# Substitutions in a nanobody designed against a KOW domain-containing protein

The target was a KOW domain-containing protein from Calditrichota.

Target sequence: MNWFALYTRPRHEKKVYDQLVQKKVETFLPLIERVHQWKDRKKRVSTPLFTSYVFIKIELKDRYYSLQTHGVVRLVSFGGKPATIPDWQIEQLKQVIEHPETVKLEHYLREGDWVQVIDGPFRNIKGRLKELRGETRVVINIDGIYQSASFVIDKSLVEKTDAVENNSR

Starting nanobody, numbered sequentially along the chain: QVQLVESGGGLVQAGGTLKLSCAASGSISSFYSMAWYRQAPGKQRELVASINSNGNTYYADSVKGRFTISKDNAENTLYLRMNSLKPEDTAVYYCKASRWRGYYLERYWGQGTQVTVSS

Co-folded model of the target and the binder:
Amino acid sequence: MNWFALYTRPRHEKKVYDQLVQKKVETFLPLIERVHQWKDRKKRVSTPLFTSYVFIKIELKDRYYSLQTHGVVRLVSFGGKPATIPDWQIEQLKQVIEHPETVKLEHYLREGDWVQVIDGPFRNIKGRLKELRGETRVVINIDGIYQSASFVIDKSLVEKTDAVENNSR
Amino acid sequence: QVQLVESGGGLVQAGGTLKLSCAASGSISSFYSMAWYRQAPGKQRELVASINSNGNTYYADSVKGRFTISKDNAENTLYLRMNSLKPEDTAVYYCKASRWRGYYLERYWGQGTQVTVSS
Repeated sequence: MNWFALYTRPRHEKKVYDQLVQKKVETFLPLIERVHQWKDRKKRVSTPLFTSYVFIKIELKDRYYSLQTHGVVRLVSFGGKPATIPDWQIEQLKQVIEHPETVKLEHYLREGDWVQVIDGPFRNIKGRLKELRGETRVVINIDGIYQSASFVIDKSLVEKTDAVENNSR
Repeated sequence: QVQLVESGGGLVQAGGTLKLSCAASGSISSFYSMAWYRQAPGKQRELVASINSNGNTYYADSVKGRFTISKDNAENTLYLRMNSLKPEDTAVYYCKASRWRGYYLERYWGQGTQVTVSS
């Protein structure tokens, strides 16, 4: 069983999730919780971090069971082959969205030092270092969608590490 | 729907030991993560220690080597054993738990317990 991404119709991520869970498909929909200032109080709003993506863990031969779900457009593929997502990337994403305050959507990053977070709530996360105008971020790539999430980190809390072994391009 | 109740705080002299408990109204084995936070007067709430569902722990540098987080799934209780306490450990200590309910990450907080370390 491997992780894959489904591309959904706009604003169908939660509907697709609910149907897949009802069908007993292992499913993950990363939401980001934001606090919005409204009048006399703050309101918490949760929206998909990766718009129009829902992640599923399946045997590839069984993919049509998931694809028949209303609101699913396709299984994400590159070069005509369904793109797998390493389990550790899904687990890192779960850890990241637990602390959503600085989380941003990013383009997939192929450059920058590989680092590991050595302390703090993001401890053990491996990603690429991105520095811009005095801000340090760690970027965690999600292979199956060619998108990433990033979060702010103090540079003293990261150290250089060896690249995580992946399939070459 | 899940209630967290902290206990075990109090006044202690520097160098002393306390053990904080956080009793949950339901099974803690369902939580993705549990943590202790603290807030000193005039400061922001800070993460002290955490334990996730795979057993990985984290400790803030200021408490590493002195504090130990643990949980007892049978008693549905999270613990923080605090050794070698210092005046700068004085704060209200809060228990936090998170779990997945469908696609929502639910977060629960306790009411806090006061820890005061005198010199």

All structures and outcomes here were computed, and none was tested by experiment.

## Round 1: p.Ser33Gly

With p.Ser33Gly in CDR1, the modelled interface deteriorated. The serine had hydrogen-bonded to the target's helical Glu98, and the glycine variant could not be placed reliably. Losing the hydroxyl, loosening the backbone, or both may have been responsible. The starting design remained the parent sequence.

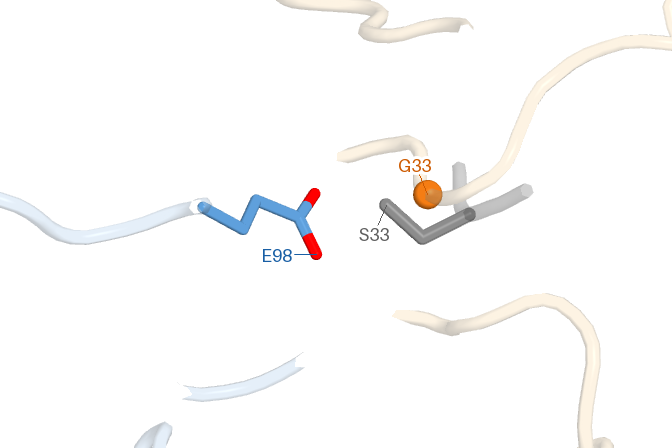
Close-up of p.Ser33Gly by target Glu98, with the old side chain in gray, the new in orange and target residues in blue. Only one of the repeated predictions is pictured each time, with dashes for its possible hydrogen bonds; the description keeps to bonds found in a majority of the models.

## Round 2: p.Tyr104Asp

The CDR3 substitution p.Tyr104Asp left the modelled interface essentially unchanged and was not kept. The tyrosine had rested against the target's strand residues Leu31 and Ser46, whereas aspartate only grazed Leu31. That ring was apparently dispensable at this stage.

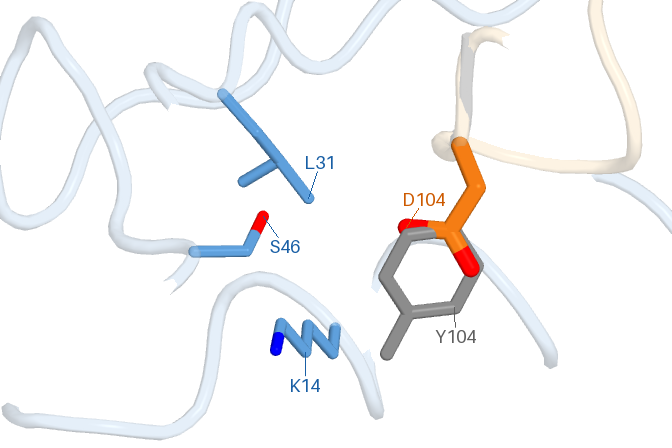
Position 104 in p.Tyr104Asp, with target Lys14, Leu31 and Ser46.

## Round 3: p.Tyr58Gly

In CDR2, p.Tyr58Gly improved the modelled interface greatly and became the parent sequence. Tyrosine had leaned on Gly120 in a target loop, while glycine just brushed Asp119, Gly120 and Arg123. Such faint contacts do not explain the gain, but removing the ring may have let the two backbones fit together more comfortably.

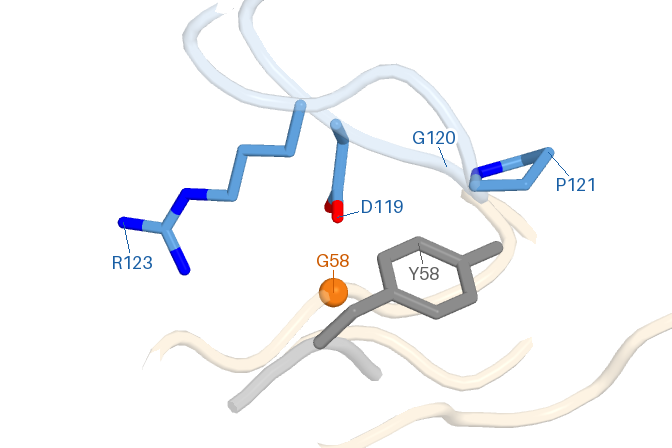
The p.Tyr58Gly site beside target Asp119, Gly120, Pro121 and Arg123.

## Round 4: p.Lys96Arg/p.Trp100Phe/p.Tyr103Pro

The CDR3 variant p.Lys96Arg/p.Trp100Phe/p.Tyr103Pro was expected to be a stronger binder, and all three substitutions were carried forward. Lys96 had scarcely reached target His99, but arginine formed a salt bridge with target Glu98. Phe100 preserved the tryptophan's contacts with target Phe28, Lys94 and Ile97. Pro103 still lay against target Tyr17, Leu29 and Leu31 but gave up Lys14, which the binder's Tyr104 picked up. No single substitution could be credited.

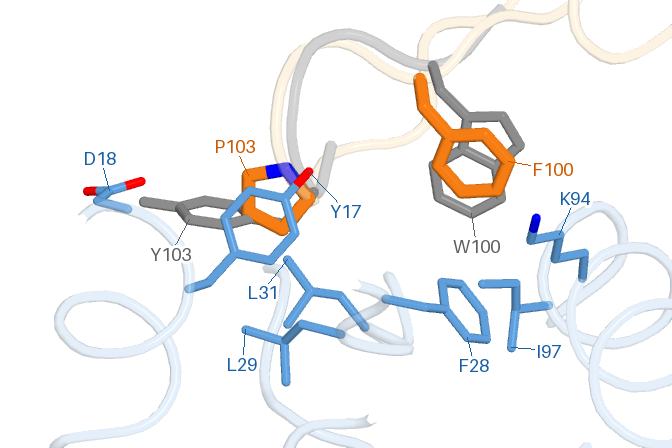
Close-up of p.Trp100Phe/p.Tyr103Pro among target residues including Tyr17, Phe28, Leu29, Leu31, Lys94 and Ile97.

## Round 5: p.Leu105Tyr

A weaker binder was predicted for p.Leu105Tyr in CDR3, so it was dropped. Leucine had sat against target Glu98. Tyrosine kept that contact, reached Ile97 and hydrogen-bonded to the backbone of Lys94, but the binder's Tyr32 lost touch with Glu98. The larger ring may have crowded its neighbors.

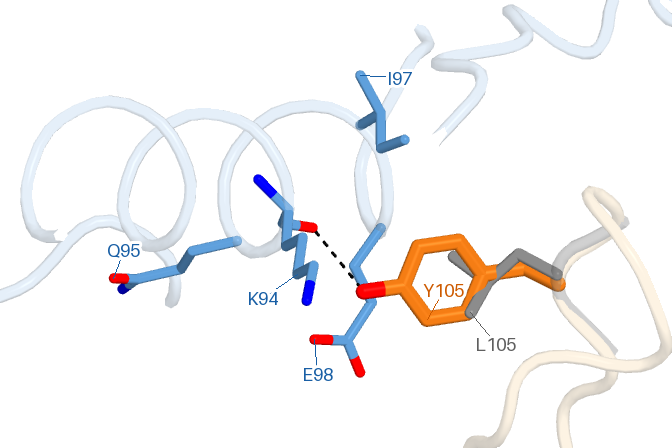
The p.Leu105Tyr site with target Lys94, Gln95, Ile97 and Glu98.

## Round 6: p.Arg107Leu

The modelled interface held level with p.Arg107Leu in CDR3, and the parent sequence stood. Arginine had made a salt bridge to target Glu33 and hydrogen bonds to the backbone of Ile97 and Glu98. Leucine hardly met Glu98, although the binder's Leu105 gained contact with Ile97. These polar bonds may have been worth little, or the new packing may have compensated.

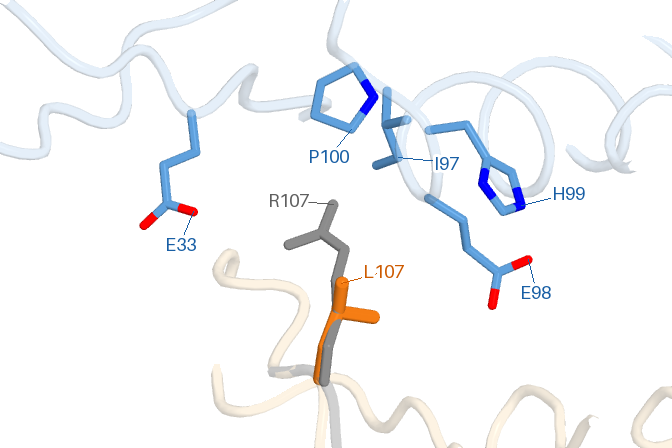
View of p.Arg107Leu with target Glu33 and Ile97 through Pro100.

## Round 7: p.Thr57Trp

With p.Thr57Trp in CDR2, the modelled interface improved, giving a new parent sequence. Threonine had made no lasting contact. Tryptophan lay against target Arg123 and hydrogen-bonded to it through its own backbone, while the binder's Asn56 gained hydrogen bonds to Arg123 and Asn124. An indole is a good partner for arginine's flat, charged end, and it plausibly helped seat this stretch of CDR2.

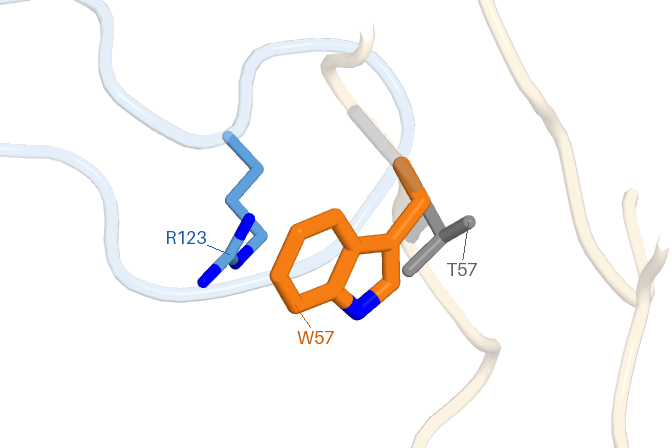
Target Arg123 and p.Thr57Trp, with the old binder laid onto the new pose.

## Round 8: p.Tyr32Leu/p.Ser98Trp/p.Pro103Ile

Spanning CDR1 and CDR3, p.Tyr32Leu/p.Ser98Trp/p.Pro103Ile was expected to be a much weaker binder and was discarded. Tyr32 had touched target Lys94 and Glu98 and hydrogen-bonded to the Gln95 backbone. The binder's Ser98 had bonded to target Glu98, and Pro103 had covered target Tyr17, Leu29 and Leu31. The variant had no dependable pose, and the blame could not be apportioned.

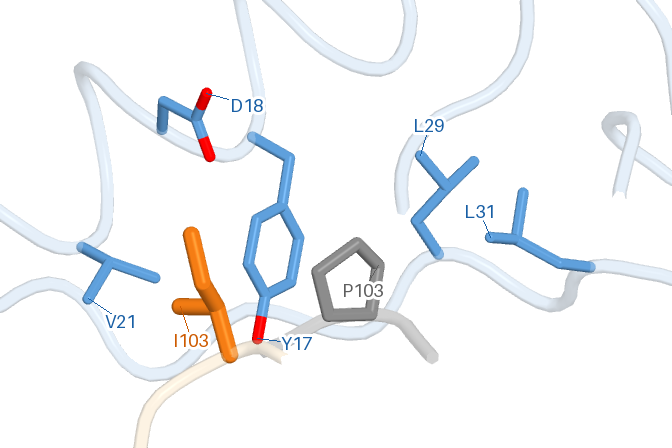
The p.Pro103Ile site near target Tyr17, Leu29 and Leu31, with the variant laid onto the earlier design's pose.

## Round 9: p.Tyr59Trp

The modelled interface deteriorated with p.Tyr59Trp in CDR2, which was not kept. The backbone of Tyr59 had hydrogen-bonded to target Asp119, whereas tryptophan only skimmed Arg123. The binder also lost a hydrogen bond from Asn56 to Arg123 and the contact between framework Lys64 and Asp119. Since a backbone bond disappeared, the bigger side chain probably shifted the whole segment.

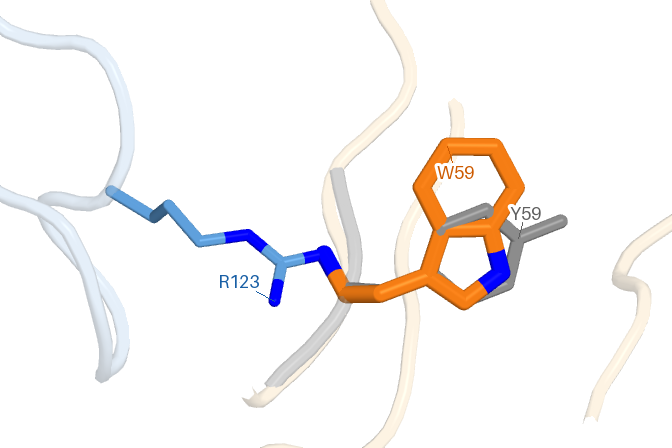
Close-up of p.Tyr59Trp and target Arg123, with the old binder laid onto the new pose.

## Round 10: p.Ser98Lys

On its own, p.Ser98Lys in CDR3 made the modelled interface deteriorate sharply, and serine was retained. Its hydrogen bond to target Glu98 gave way to an uncertain pose, even though lysine offered a complementary charge. The site likely has room only for a short side chain, which would also fit the result with tryptophan in round 8.

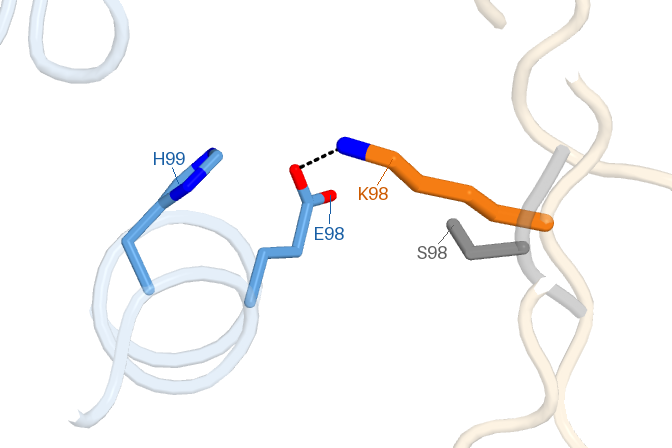
The p.Ser98Lys site next to target Glu98 and His99.

## Round 11: p.Tyr32Asp/p.Gly102Tyr/p.Leu105His

A far weaker binder was predicted for p.Tyr32Asp/p.Gly102Tyr/p.Leu105His, across CDR1 and CDR3, and the parent sequence stayed. Tyr32 and Leu105 had both contacted target Glu98, and the Gly102 backbone had hydrogen-bonded to target Tyr17. No reliable placement emerged. Aspartate might have been repelled by Glu98, or a ring at 102 might not have fitted, but neither was tested alone.

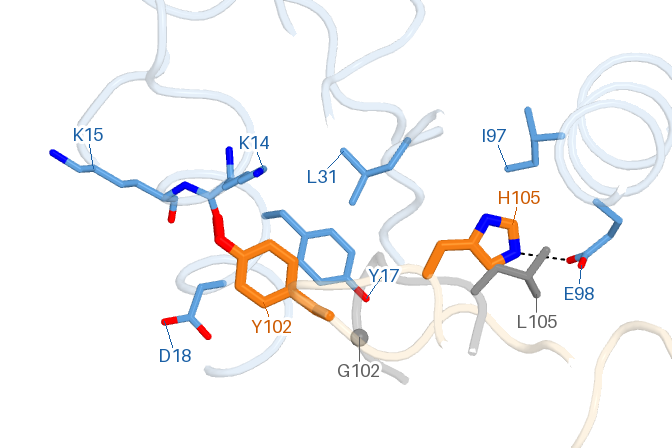
View of p.Gly102Tyr/p.Leu105His with target residues including Lys14, Tyr17, Ile97 and Glu98.

## Round 12: p.Leu105Arg

The CDR3 variant p.Leu105Arg was expected to be a weaker binder and was set aside. Arginine kept leucine's contact with target Glu98, adding a salt bridge to it and a hydrogen bond to the Lys94 backbone. The binder's Arg107 also paired with Glu98, and Tyr32 gained contact with target Gln95. However, Ser33's hydrogen bond to Glu98 became a simple contact, and both Phe100 and Arg107 lost their hold on target Ile97. As with tyrosine, a longer residue here seemed to disturb its neighbors.

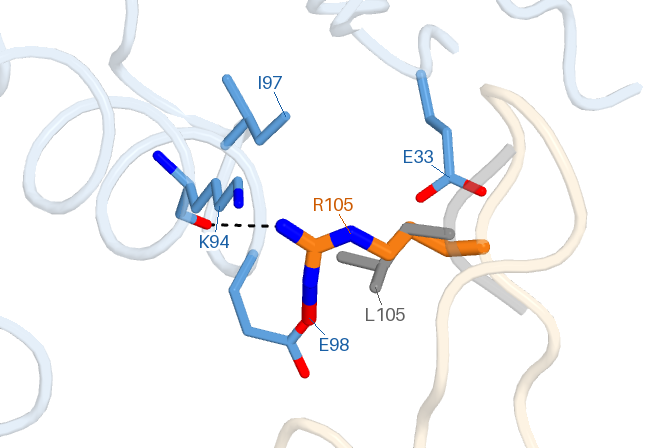
Position 105 in p.Leu105Arg, with target Glu33, Lys94, Ile97 and Glu98.

## Round 13: p.Asn54Gln

Little changed in the modelled interface with p.Asn54Gln in CDR2, so asparagine stayed. The longer amide turned a glancing contact with target Glu91 into a fuller one, while the binder's Asn56 lost a hydrogen bond to target Arg123. The two effects may have cancelled.

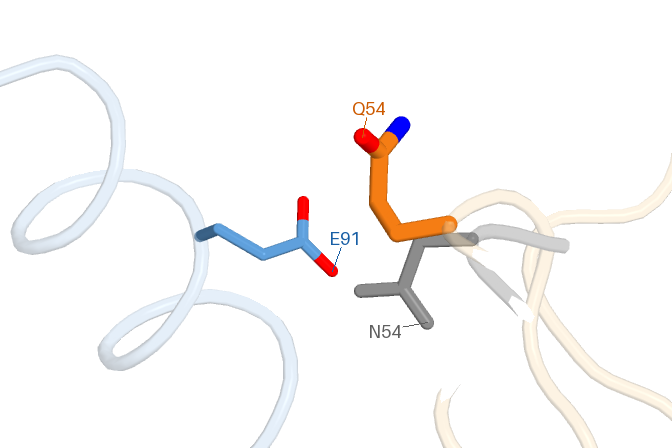
Close-up of p.Asn54Gln beside target Glu91.

## Round 14: p.Gly102Ile/p.Tyr104Asn/p.Arg107Val

The modelled interface deteriorated severely with p.Gly102Ile/p.Tyr104Asn/p.Arg107Val in CDR3, and none was kept. Gly102 had bonded to target Tyr17, Tyr104 had engaged Lys14, Leu31 and Ser46, and Arg107 had held Glu33 and the Ile97–Glu98 backbone. The variant's position could not be established. Positions 104 and 107 had each tolerated a different substitution earlier, which made the loss of glycine a suspect, though an unproven one.

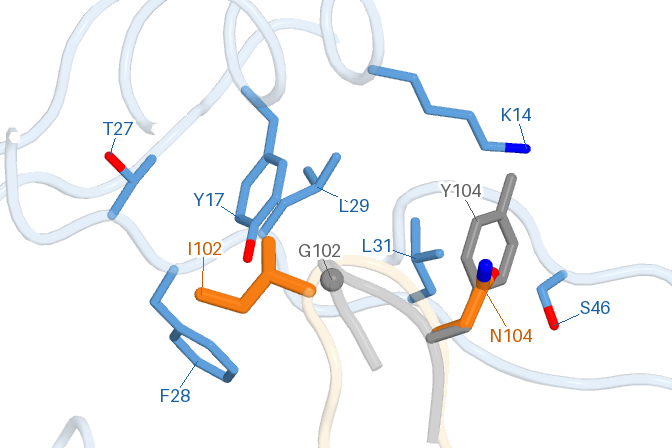
The p.Gly102Ile/p.Tyr104Asn sites near target Lys14, Tyr17, Leu31 and Ser46, with the variant laid onto the earlier design's pose.

## Round 15: p.Arg96Lys

Reverting a CDR3 position with p.Arg96Lys left predicted binding about the same, and arginine remained. Its salt bridge to target Glu98 dwindled to a marginal contact with lysine. This suggested that the gain in round 4 owed more to the other substitutions.

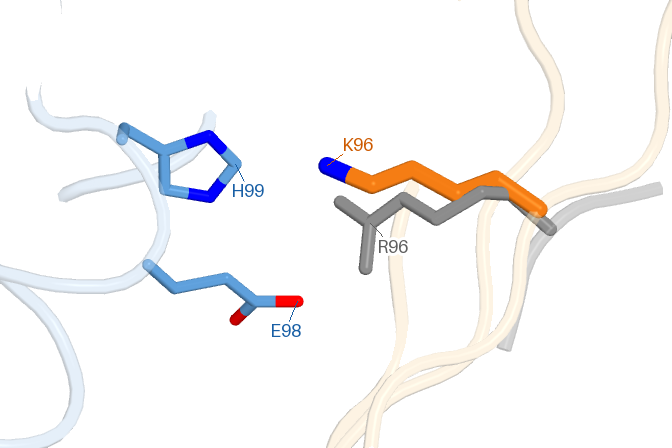
The p.Arg96Lys site with target Glu98 and His99.

## Round 16: p.Ser50Leu

In CDR2, p.Ser50Leu was expected to give a stronger binder and was kept. Serine had no persistent partner, but leucine settled against target Pro121, which the binder's framework Leu47 also touched. A hydrophobic side chain suits proline's nonpolar ring and probably filled a gap there.

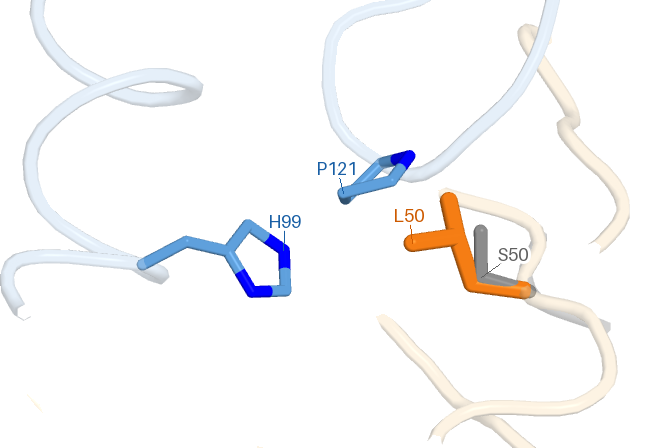
Close-up of p.Ser50Leu with target His99 and Pro121.

## The best design and what this target wants

The best design carried p.Ser50Leu/p.Thr57Trp/p.Tyr58Gly/p.Lys96Arg/p.Trp100Phe/p.Tyr103Pro. Its interface was confidently modelled, and it was expected to be a much stronger binder than the starting nanobody.

Final sequence: QVQLVESGGGLVQAGGTLKLSCAASGSISSFYSMAWYRQAPGKQRELVALINSNGNWGYADSVKGRFTISKDNAENTLYLRMNSLKPEDTAVYYCRASRFRGPYLERYWGQGTQVTVSS

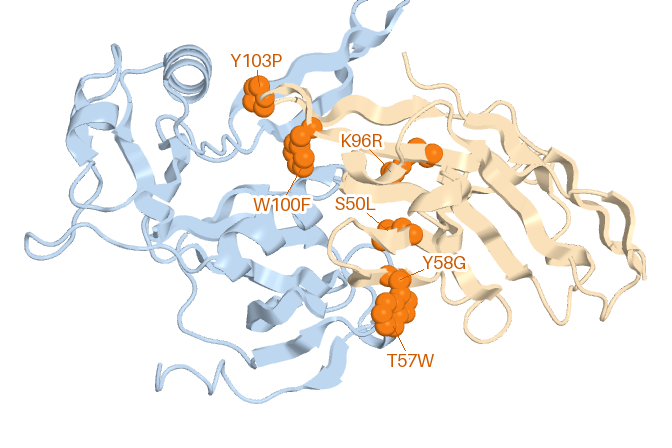
The whole final complex, with the target in pale blue, the binder in pale orange and side chains that differ from the start as orange spheres.

Along the target's Asp119–Asn124 stretch, the predictions favored glycine at binder position 58, tryptophan at 57 against Arg123, and leucine at 50 against Pro121. Asn56, the Tyr59 backbone and Lys64 supplied polar bonds to the same stretch.

Around target Glu98, they favored small hydroxyl side chains at binder positions 33 and 98 and leucine at 105. The binder's Tyr32 and Phe100 provided aromatic cover for this helix, while Gly102, Pro103 and Tyr104 met the patch around target Tyr17 and Leu31. Positions 54, 96, 104 and 107 each tolerated the single substitution tried.

The predictions argued against removing the side chain at 33, keeping tyrosine at 58, and adding bulk at 59, 98 or 105, even where a positive charge looked attractive. Replacing Tyr32 or Gly102 also looked risky, although both were changed only in combinations.